Reshaping a minibinder against a bacterial DNA glycosylase

The target is a putative 3-methyladenine DNA glycosylase from bacteria, and the binder is a 67-residue minibinder with three helices.

Target sequence: MKEDLIDKIFFAQDTLSVARKLLGMKLQYNGCEGIIVETEAYRDDAASHAVTKPNKGAMLRETHGCIYIFLIYGMYHCLNFTTEEDGVGAVLIRAVQPILGLKAMKKRRQTNSIKNLTNGPGKLFQAFKFNPGVHGEQVGRSVFLQRYLKQSRFEISTSSRIGISRAVDLQWRFFIKGNEFVSK

Starting binder: QFISFRALKKSPELRELFVESIQLQNQIVDLKESSDDDDKDAKKEIKKLKKEMKKVNKEMEKVAKKQ

This is the structural model for those sequences.
């Protein structure tokens, strides 16, 4: 049903709410599907470039519900969705449980371990083989999100974000408690 | 290493490097998809592409800082 598909309007809300609500949704791209099991929120905090730049806020005003790719540690391309209508925000997809396209993912990742296909942001980016053309595109054109697992079926845990040196006390990492596909 | 949407729109050079970085990663992924773990020629090419991608990523960071 089209009503289960997520469009840009869903992302016009608080970044923390989006980060939590994305858990359990199905991410689909390029014949691959995975259940989102781990997210991180970035907003107007010290770990976000939007806080430290003179043009903060203006850059993100018209971009909610868009795919944003960034590079971490000079090596890993990572998938994000922009959030909030009147502020700055993004949600990083850190891990998914793979459910479709496993043959291709195993070859792309050169592993037979299903647990290790997509349990990290760089890993899932490689496994799905995201093209550069998706950067800046709205959700629902080539990258699809769909309601899938009801949130009553799992418990959400929180922690500090991984790999940051600023705002380290913020509990803006969200994951499905006990899920083996969460990044380690 | 945040590269803003605005920076990419304003700089054809930065946009080209951004696209190249992801294309290099996808070339590596293609080689992994089409080869076995013991394919020595594929491993050599993957290593070469990783080095090239690191160079592109460094250049992209330099260009972005000039903003």
């Amino acid at each position: 049903m089209k009503e289960d598909l997520i469009d840009k309007i869903f992302f016009a809300q608080d970044t923390l709410s989006v980060a939590r609500k994305l858990l359990g949704m199905k991410l689909q791209y390029n014949g691959c599907e995975g259940i989102i099991v781990e997210t991180e929120a970035y907003r107007d905090d010290a770990a976000s470039h939007a806080v430290t730049k003179p043009n903060k806020g203006a850059m993100l005003r018209e971009t909610h519900g868009c795919i944003y790719i960034f590079l971490i540690y000079g090596m890993y391309h990572c998938l994000n969705f922009t959030t909030e209508e009147d502020g700055v925000g993004a949600v990083l997809i850190r891990a998914v449980q793979p459910i479709l396209g496993l043959k291709a993912m195993k070859k792309r990742r050169q592993t037979n371990s299903i647990k290790n296909l997509t349990n990290g942001p760089g890993k899932l980016f490689q496994a799905f083989k995201f093209n550069p053309g998706v950067h800046g595109e709205q959700v629902g054109r080539s990258v699809f999100l769909q309601r899938y697992l009801k949130q009553s079926r799992f418990e959400i845990s929180t922690s500090s974000r991984i790999g940051i040196s600023r705002a380290v006390d913020l509990q803006w990492r969200f994951f499905i408690k006990g899920n083996e596909f969460v990044s380690k | 290493q945040f590269i803003s949407f605005r920076a990419l729109k304003k700089s054809p050079e930065l946009r080209e490097l951004f696209v190249e970085s992801i294309q290099l990663q996808n070339q590596i992924v293609d080689l992994k998809e089409s080869s076995d773990d013991d394919d020595k020629d594929a491993k050599k090419e993957i290593k070469k592409l990783k080095k090239e991608m690191k160079k592109v990523n460094k250049e992209m960071e330099k260009v972005a800082k000039k903003q």

The site on the target runs from a strand carrying Y68 to I72, past H77, to a patch around F125, P132 and H135, and ends at the polar side chains of K129, R108 and Q110. The binder lays its second helix across this surface, with further contacts from its N-terminal loop and other helices.

Every structure and binding outcome here is computed, not measured. Each mutant is compared with the parent, meaning the best design so far.

The first replacement is F18K, in the binder's second helix, and the predicted outcome is a large decline in binding. F18 packs against target I69 and H135, while the lysine mutant has no reliable placement on the target. A positive charge is probably hard to accommodate beside the hydrophobic I69.

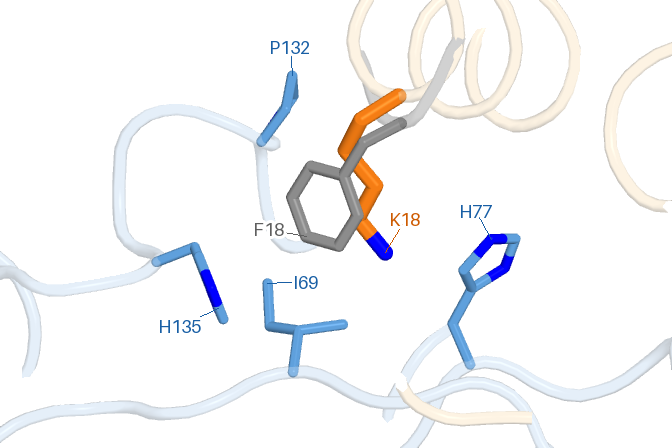
F18K laid onto the parent's pose near target I69, H77, P132 and H135, with the old side chain gray, the new one orange and target residues blue. In every panel, a dashed line is a polar contact in that particular model; a bond that most other predictions lack is treated as absent in the text.

With F2W in the N-terminal loop and K32I in the second helix, the computed call is weaker binding. The tryptophan keeps F2's packing on target Y68 and F70 but loses H49. The isoleucine still touches target Q110, but gives up K32's backbone hydrogen bond to it and its packing on target R108. New contacts from binder E33 and S35 apparently do not compensate, and either replacement could be responsible.

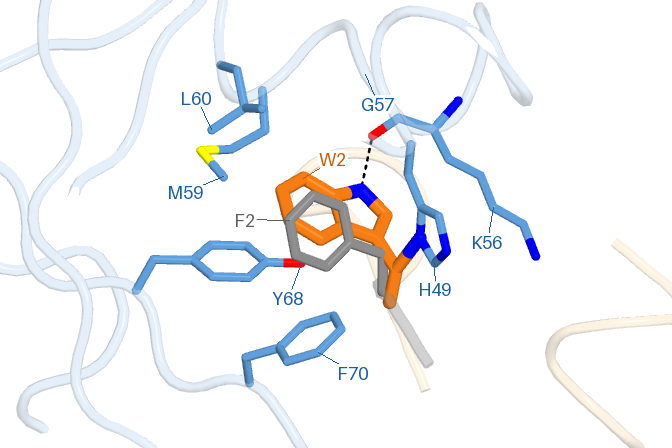
F2W with target residues including H49, Y68 and F70.

The variant with R6Q in the first helix and V29D in the second is predicted to reduce affinity sharply. No dependable complex emerges. R6 has no stable target contact in the parent, whereas V29 rests on target R108, Q126 and K129. That makes V29D the likelier cause: despite the positive charges nearby, this spot may need a nonpolar group against the stems of those long side chains.

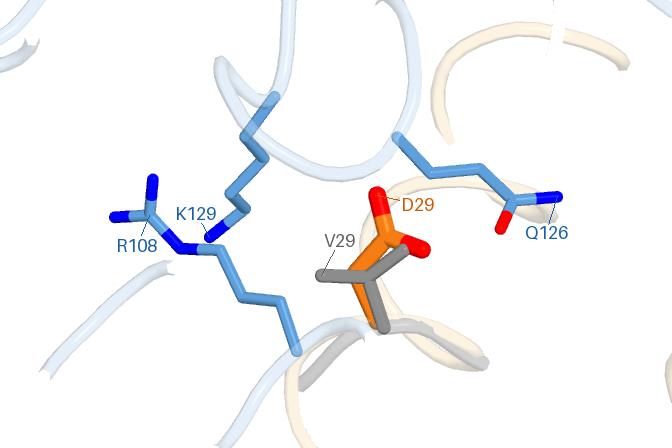
V29D laid onto the parent's pose beside target R108, Q126 and K129.

Next the binder takes Q1N at its tip and I22V, Q25F and D30Q along the second helix, and its modelled affinity falls steeply. In the parent, Q1 touches target L71, I22 sits on target I69, H77 and P132, Q25 hydrogen-bonds to target H77, and D30 forms a salt bridge with target K129. Phenylalanine cannot make that hydrogen bond, nor glutamine that salt bridge, but with no trustworthy pose the blame cannot be divided.

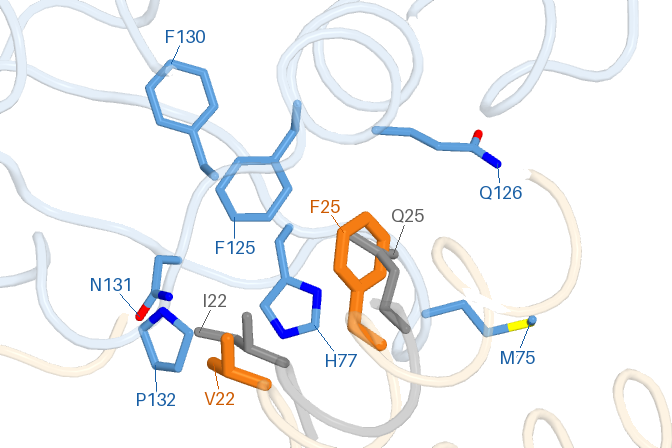
I22V and Q25F with target residues including H77, F125, Q126 and P132.

When I3V in the N-terminal loop and N57K in the third helix are introduced, the predicted complex is much weaker. I3 hydrogen-bonds to target Y68 through its backbone, which valine could also do. N57 packs on target L71 and hydrogen-bonds to the backbone of target G74, a close fit that a long lysine may not reproduce. This remains an inference, since the mutant's position on the target is uncertain.

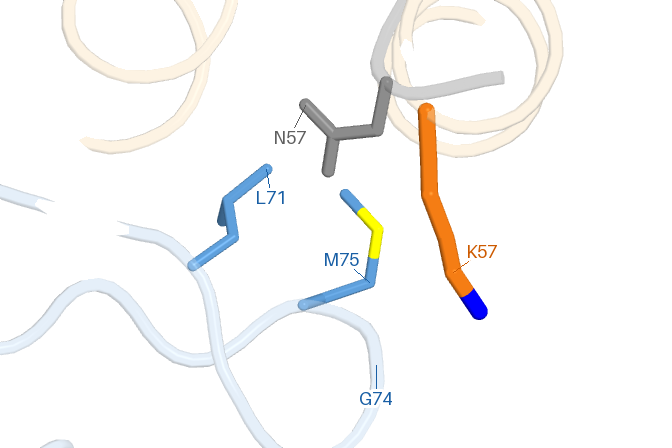
N57K beside target L71, G74 and M75.

The replacement V29L is made in the second helix, and the predicted outcome is an improvement. Leucine meets the same target residues as valine, R108, Q126 and K129, but its extra reach may cover their stems better, and it generally suits helices. Binder E33 gains a salt bridge with target K129, although binder F5 and Q25 lose some contacts. This mutant becomes the parent.

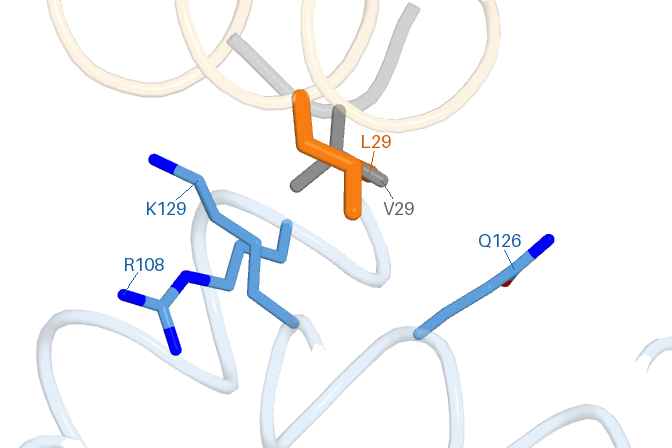
V29L among target R108, Q126 and K129.

For R15E, also in the second helix, the computed call is essentially unchanged binding. Neither side chain holds a lasting contact with the target in these models, which probably explains why reversing the charge matters so little. The parent keeps R15.

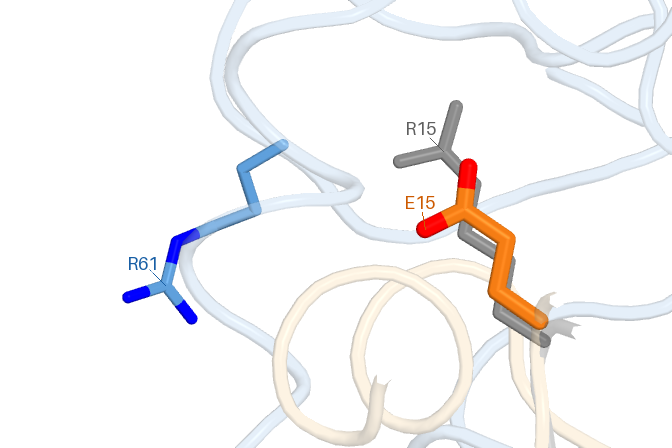
R15E near target R61.

The pairing of F5M in the first helix with Q25D in the second is predicted to lower affinity greatly. Methionine keeps F5's contacts with target Y68 and T82 but loses H135 and G136. Q25 only grazes target H77, F125 and Q126 in this parent, while the aspartate packs on H77 and hydrogen-bonds to it. The contacts alone hardly explain so large a drop, though partly burying a negative charge could be costly.

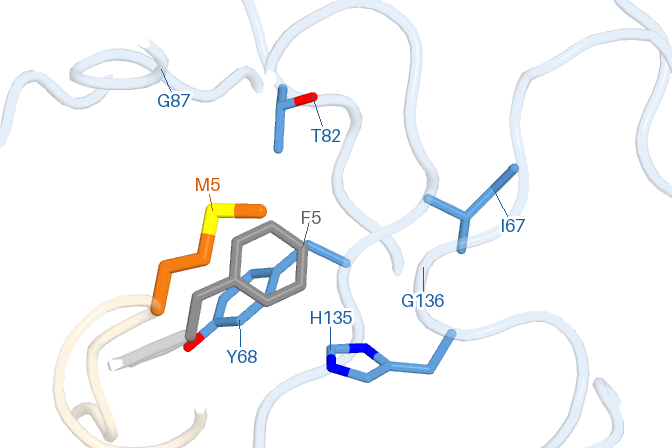
F5M with target residues including Y68, T82, H135 and G136.

Through I22F in the second helix and N57M in the third, the binder's modelled affinity falls a long way. I22 nestles among target I69, H77, F125 and P132, where a phenyl ring may be too large. Methionine, meanwhile, lacks the amide with which N57 bonds to the backbone of target G74. No credible pose is found to separate these explanations.

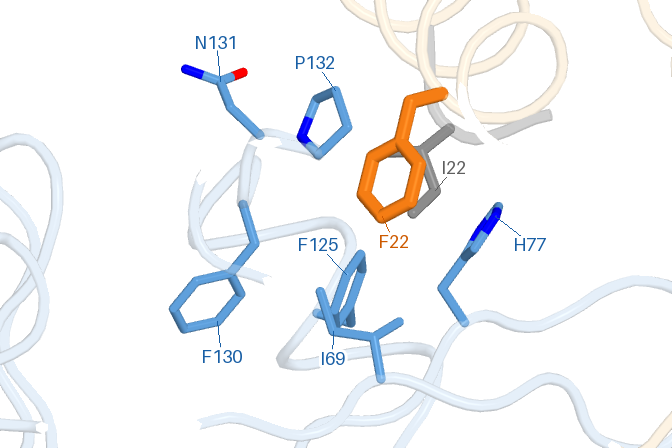
I22F with target residues including I69, H77, F125 and P132.

When K32Y alone is introduced in the second helix, the predicted complex is far weaker. K32 lies against target Q110, but the mutant binder adopts a different pose, with its tyrosine on target Y73 and Y76. A rigid ring seems a poor substitute for a flexible, charged chain at this polar end of the site.

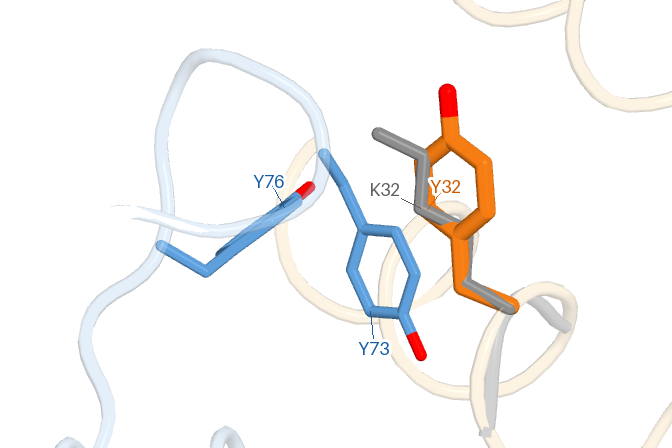
K32Y near target Y73 and Y76, with the old binder laid onto the new pose.

The second helix then receives F18H and K32R, and binding is predicted to improve. Histidine preserves the packing on target I69 and H135 and adds a hydrogen bond to the I69 backbone. Arginine packs on target R108 and Q110, hydrogen-bonding to the backbone of the former and to the latter. Binder F5 and L8 also trade their contacts around target H135 for target A90 and Y68, respectively. Either replacement could supply the gain, and both pass into the new parent.

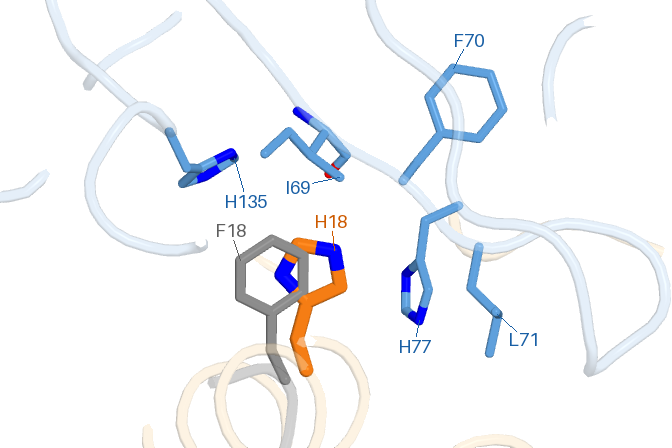
F18H with target residues including I69, H77 and H135.

With F2S in the N-terminal loop and N57Y in the third helix, the computed call is much weaker binding. F2 packs on target F70 and I72, and N57 holds target L71 and G74. Neither new side chain keeps a consistent contact, and the binder shifts. Serine is probably too small for its hydrophobic patch and tyrosine may be too bulky for its spot, but their effects cannot be separated.

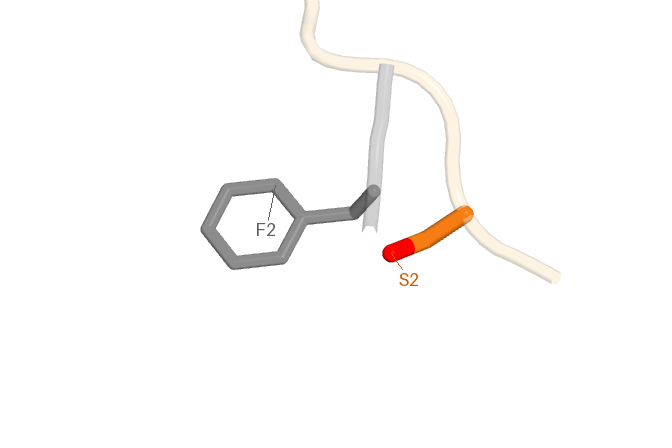
F2S with the old binder laid onto the new pose and no target residue close enough to draw.

The variant carrying L8F in the first helix and I22L in the second is predicted to reduce affinity. Position 8 still packs on target Y68, and position 22 on target I69, H77, F125 and P132. The only loss is binder V19's contact with target P132. These contacts say little about the cause, though leucine's different branching may nudge the helix.

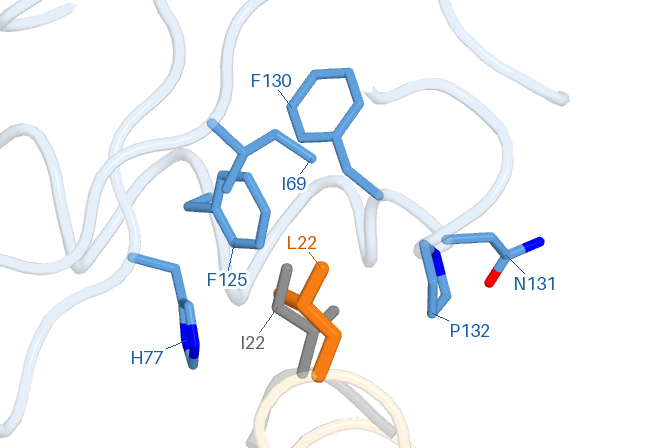
I22L with target residues including I69, H77, F125 and P132.

With K9H in the first helix and H18V in the second, modelled affinity holds about steady. K9's salt bridge with target E62 disappears, and valine at 18 keeps target H135 but loses both the packing and the hydrogen bond at I69. Those interactions may be dispensable, or offset by something the contacts do not show. The parent stays as it is.

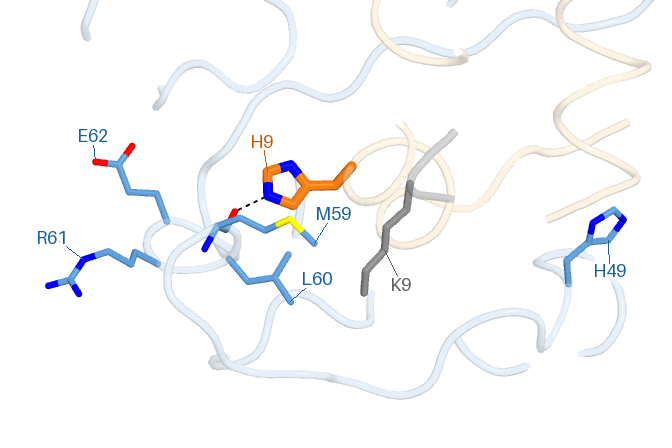
K9H with target residues including R61 and E62.

When I3V in the N-terminal loop and L29S in the second helix are introduced, the predicted complex is weaker. I3 only brushes the target strand, while the valine gains a backbone hydrogen bond with target L71. Serine, however, loses L29's contact with target Q126. Binder R32 also loses its hydrogen bond to target Q110, and binder E33 its salt bridge to target K129. The likely reading is that a larger nonpolar residue at 29 steadies its polar neighbors.

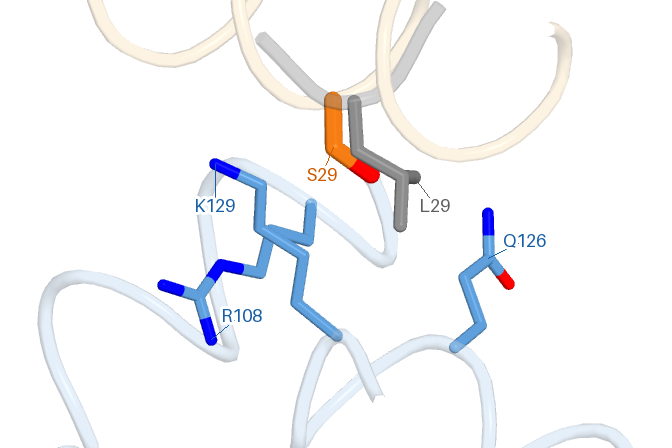
L29S beside target R108, Q126 and K129.

The binder is changed by F5M in the first helix and H18L in the second, and the predicted outcome is an improvement. Methionine keeps the packing on target Y68 and A90, though the backbone hydrogen bonds from binder positions 4 and 5 to Y68 disappear. Leucine stays on target I69 and H135 without histidine's hydrogen bond, suggesting that packing matters more there. Binder Q1 and Q25 gain contacts with target Y73 and H77, respectively. Both replacements are carried forward, and F5M's presence here casts suspicion on Q25D in the earlier pairing, although the parent differs.

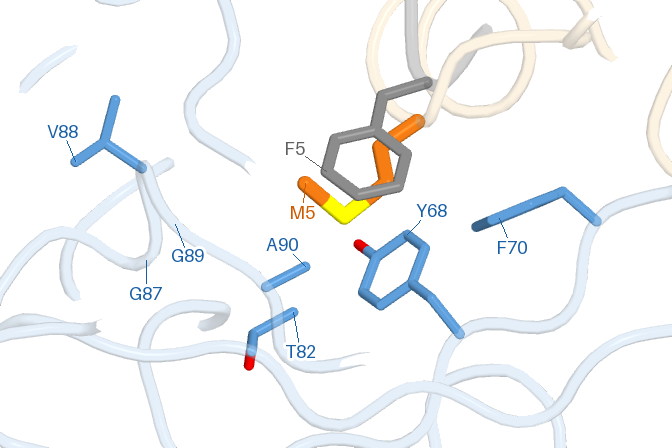
F5M with target residues including Y68, F70 and A90.

For S4G in the N-terminal loop, with K9R, I22V and E61M in the first, second and third helices, the computed call is stronger binding. Where K9 only skims target E62 and Y68, arginine packs on Y68 and hydrogen-bonds to it and to the backbones of target E62 and G87. Valine loses target I69 but keeps H77, F125 and P132. M61 gives up E61's hydrogen bond to the backbone of target G74.

S4 has no regular contact and the glycine scarcely meets target F70, but its flexibility may help the loop settle, since binder Q1 and I3 gain backbone hydrogen bonds with target Y73 and L71, respectively. No replacement can be credited alone, and all four enter the parent.

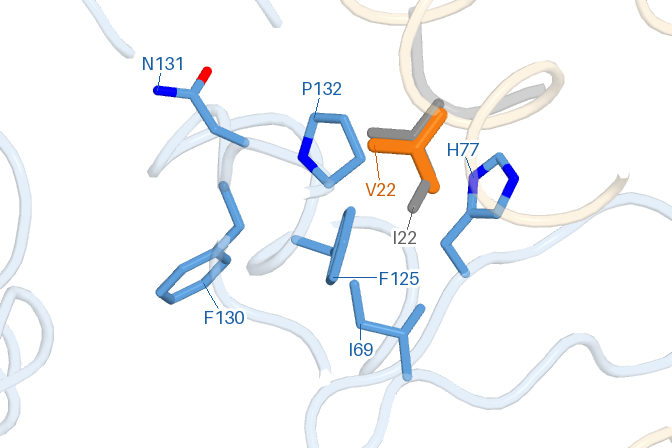
I22V with target residues including H77, F125 and P132.

The R32W variant, changed in the second helix, is predicted to reduce affinity sharply. Arginine's hydrogen bonds with target R108 and Q110 vanish, and the tryptophan turns up outside the site, against target R147, Y148 and K150. Binder R6 and R9 lose contacts too. As with tyrosine, a large ring here appears to unsettle the whole pose.

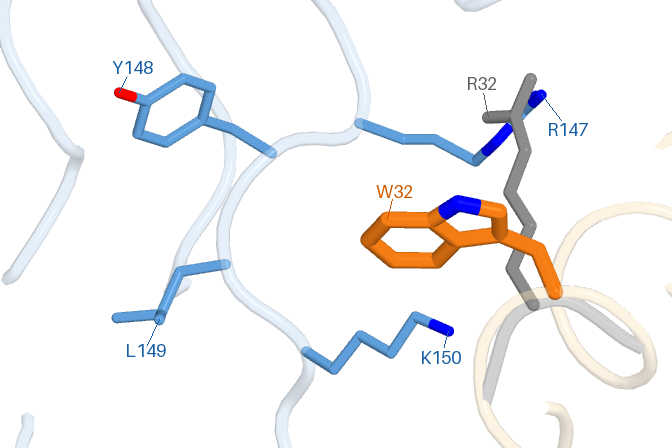
R32W near target R147, Y148, L149 and K150, with the old binder laid onto the new pose.

The best design overall carries S4G, F5M, K9R, F18L, I22V, V29L, K32R and E61M. It is predicted to bind far better than the start, with a confidently modelled interface in which binder R15 now reaches target E62 and H135.

Final binder: QFIGMRALRKSPELRELLVESVQLQNQILDLRESSDDDDKDAKKEIKKLKKEMKKVNKEMMKVAKKQ

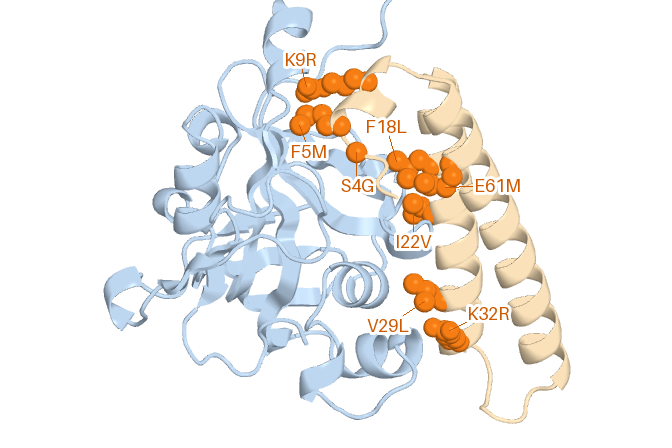
The final complex, with the target pale blue, the binder pale orange and side chains that differ from the start as orange spheres.

Against this target, the predictions favor a second helix with moderately sized nonpolar side chains at its center: leucine at 18 against target I69 and H135, valine or isoleucine at 22 against target H77, F125 and P132, and leucine at 29 across target R108, Q126 and K129. Position 18 also accepts other uncharged residues. Around these, the favored binder has Q25 at target H77, D30 and E33 pairing with the target's positive charges, and arginine at 32 bonding to target R108 and Q110.

Along the target strand, the predictions favor backbone hydrogen bonds from the N-terminal loop, hydrophobic packing from binder F2, M5 and L8, and R9 reaching target Y68. They also favor keeping binder N57 beside target G74, though it is only ever replaced alongside another residue.

The clearest things to avoid are lysine at 18 and large aromatic rings at 32. On the less direct evidence of combined replacements, the predictions also disfavor aspartate at 25, aspartate or serine at 29, phenylalanine at 22 and long or bulky side chains at 57.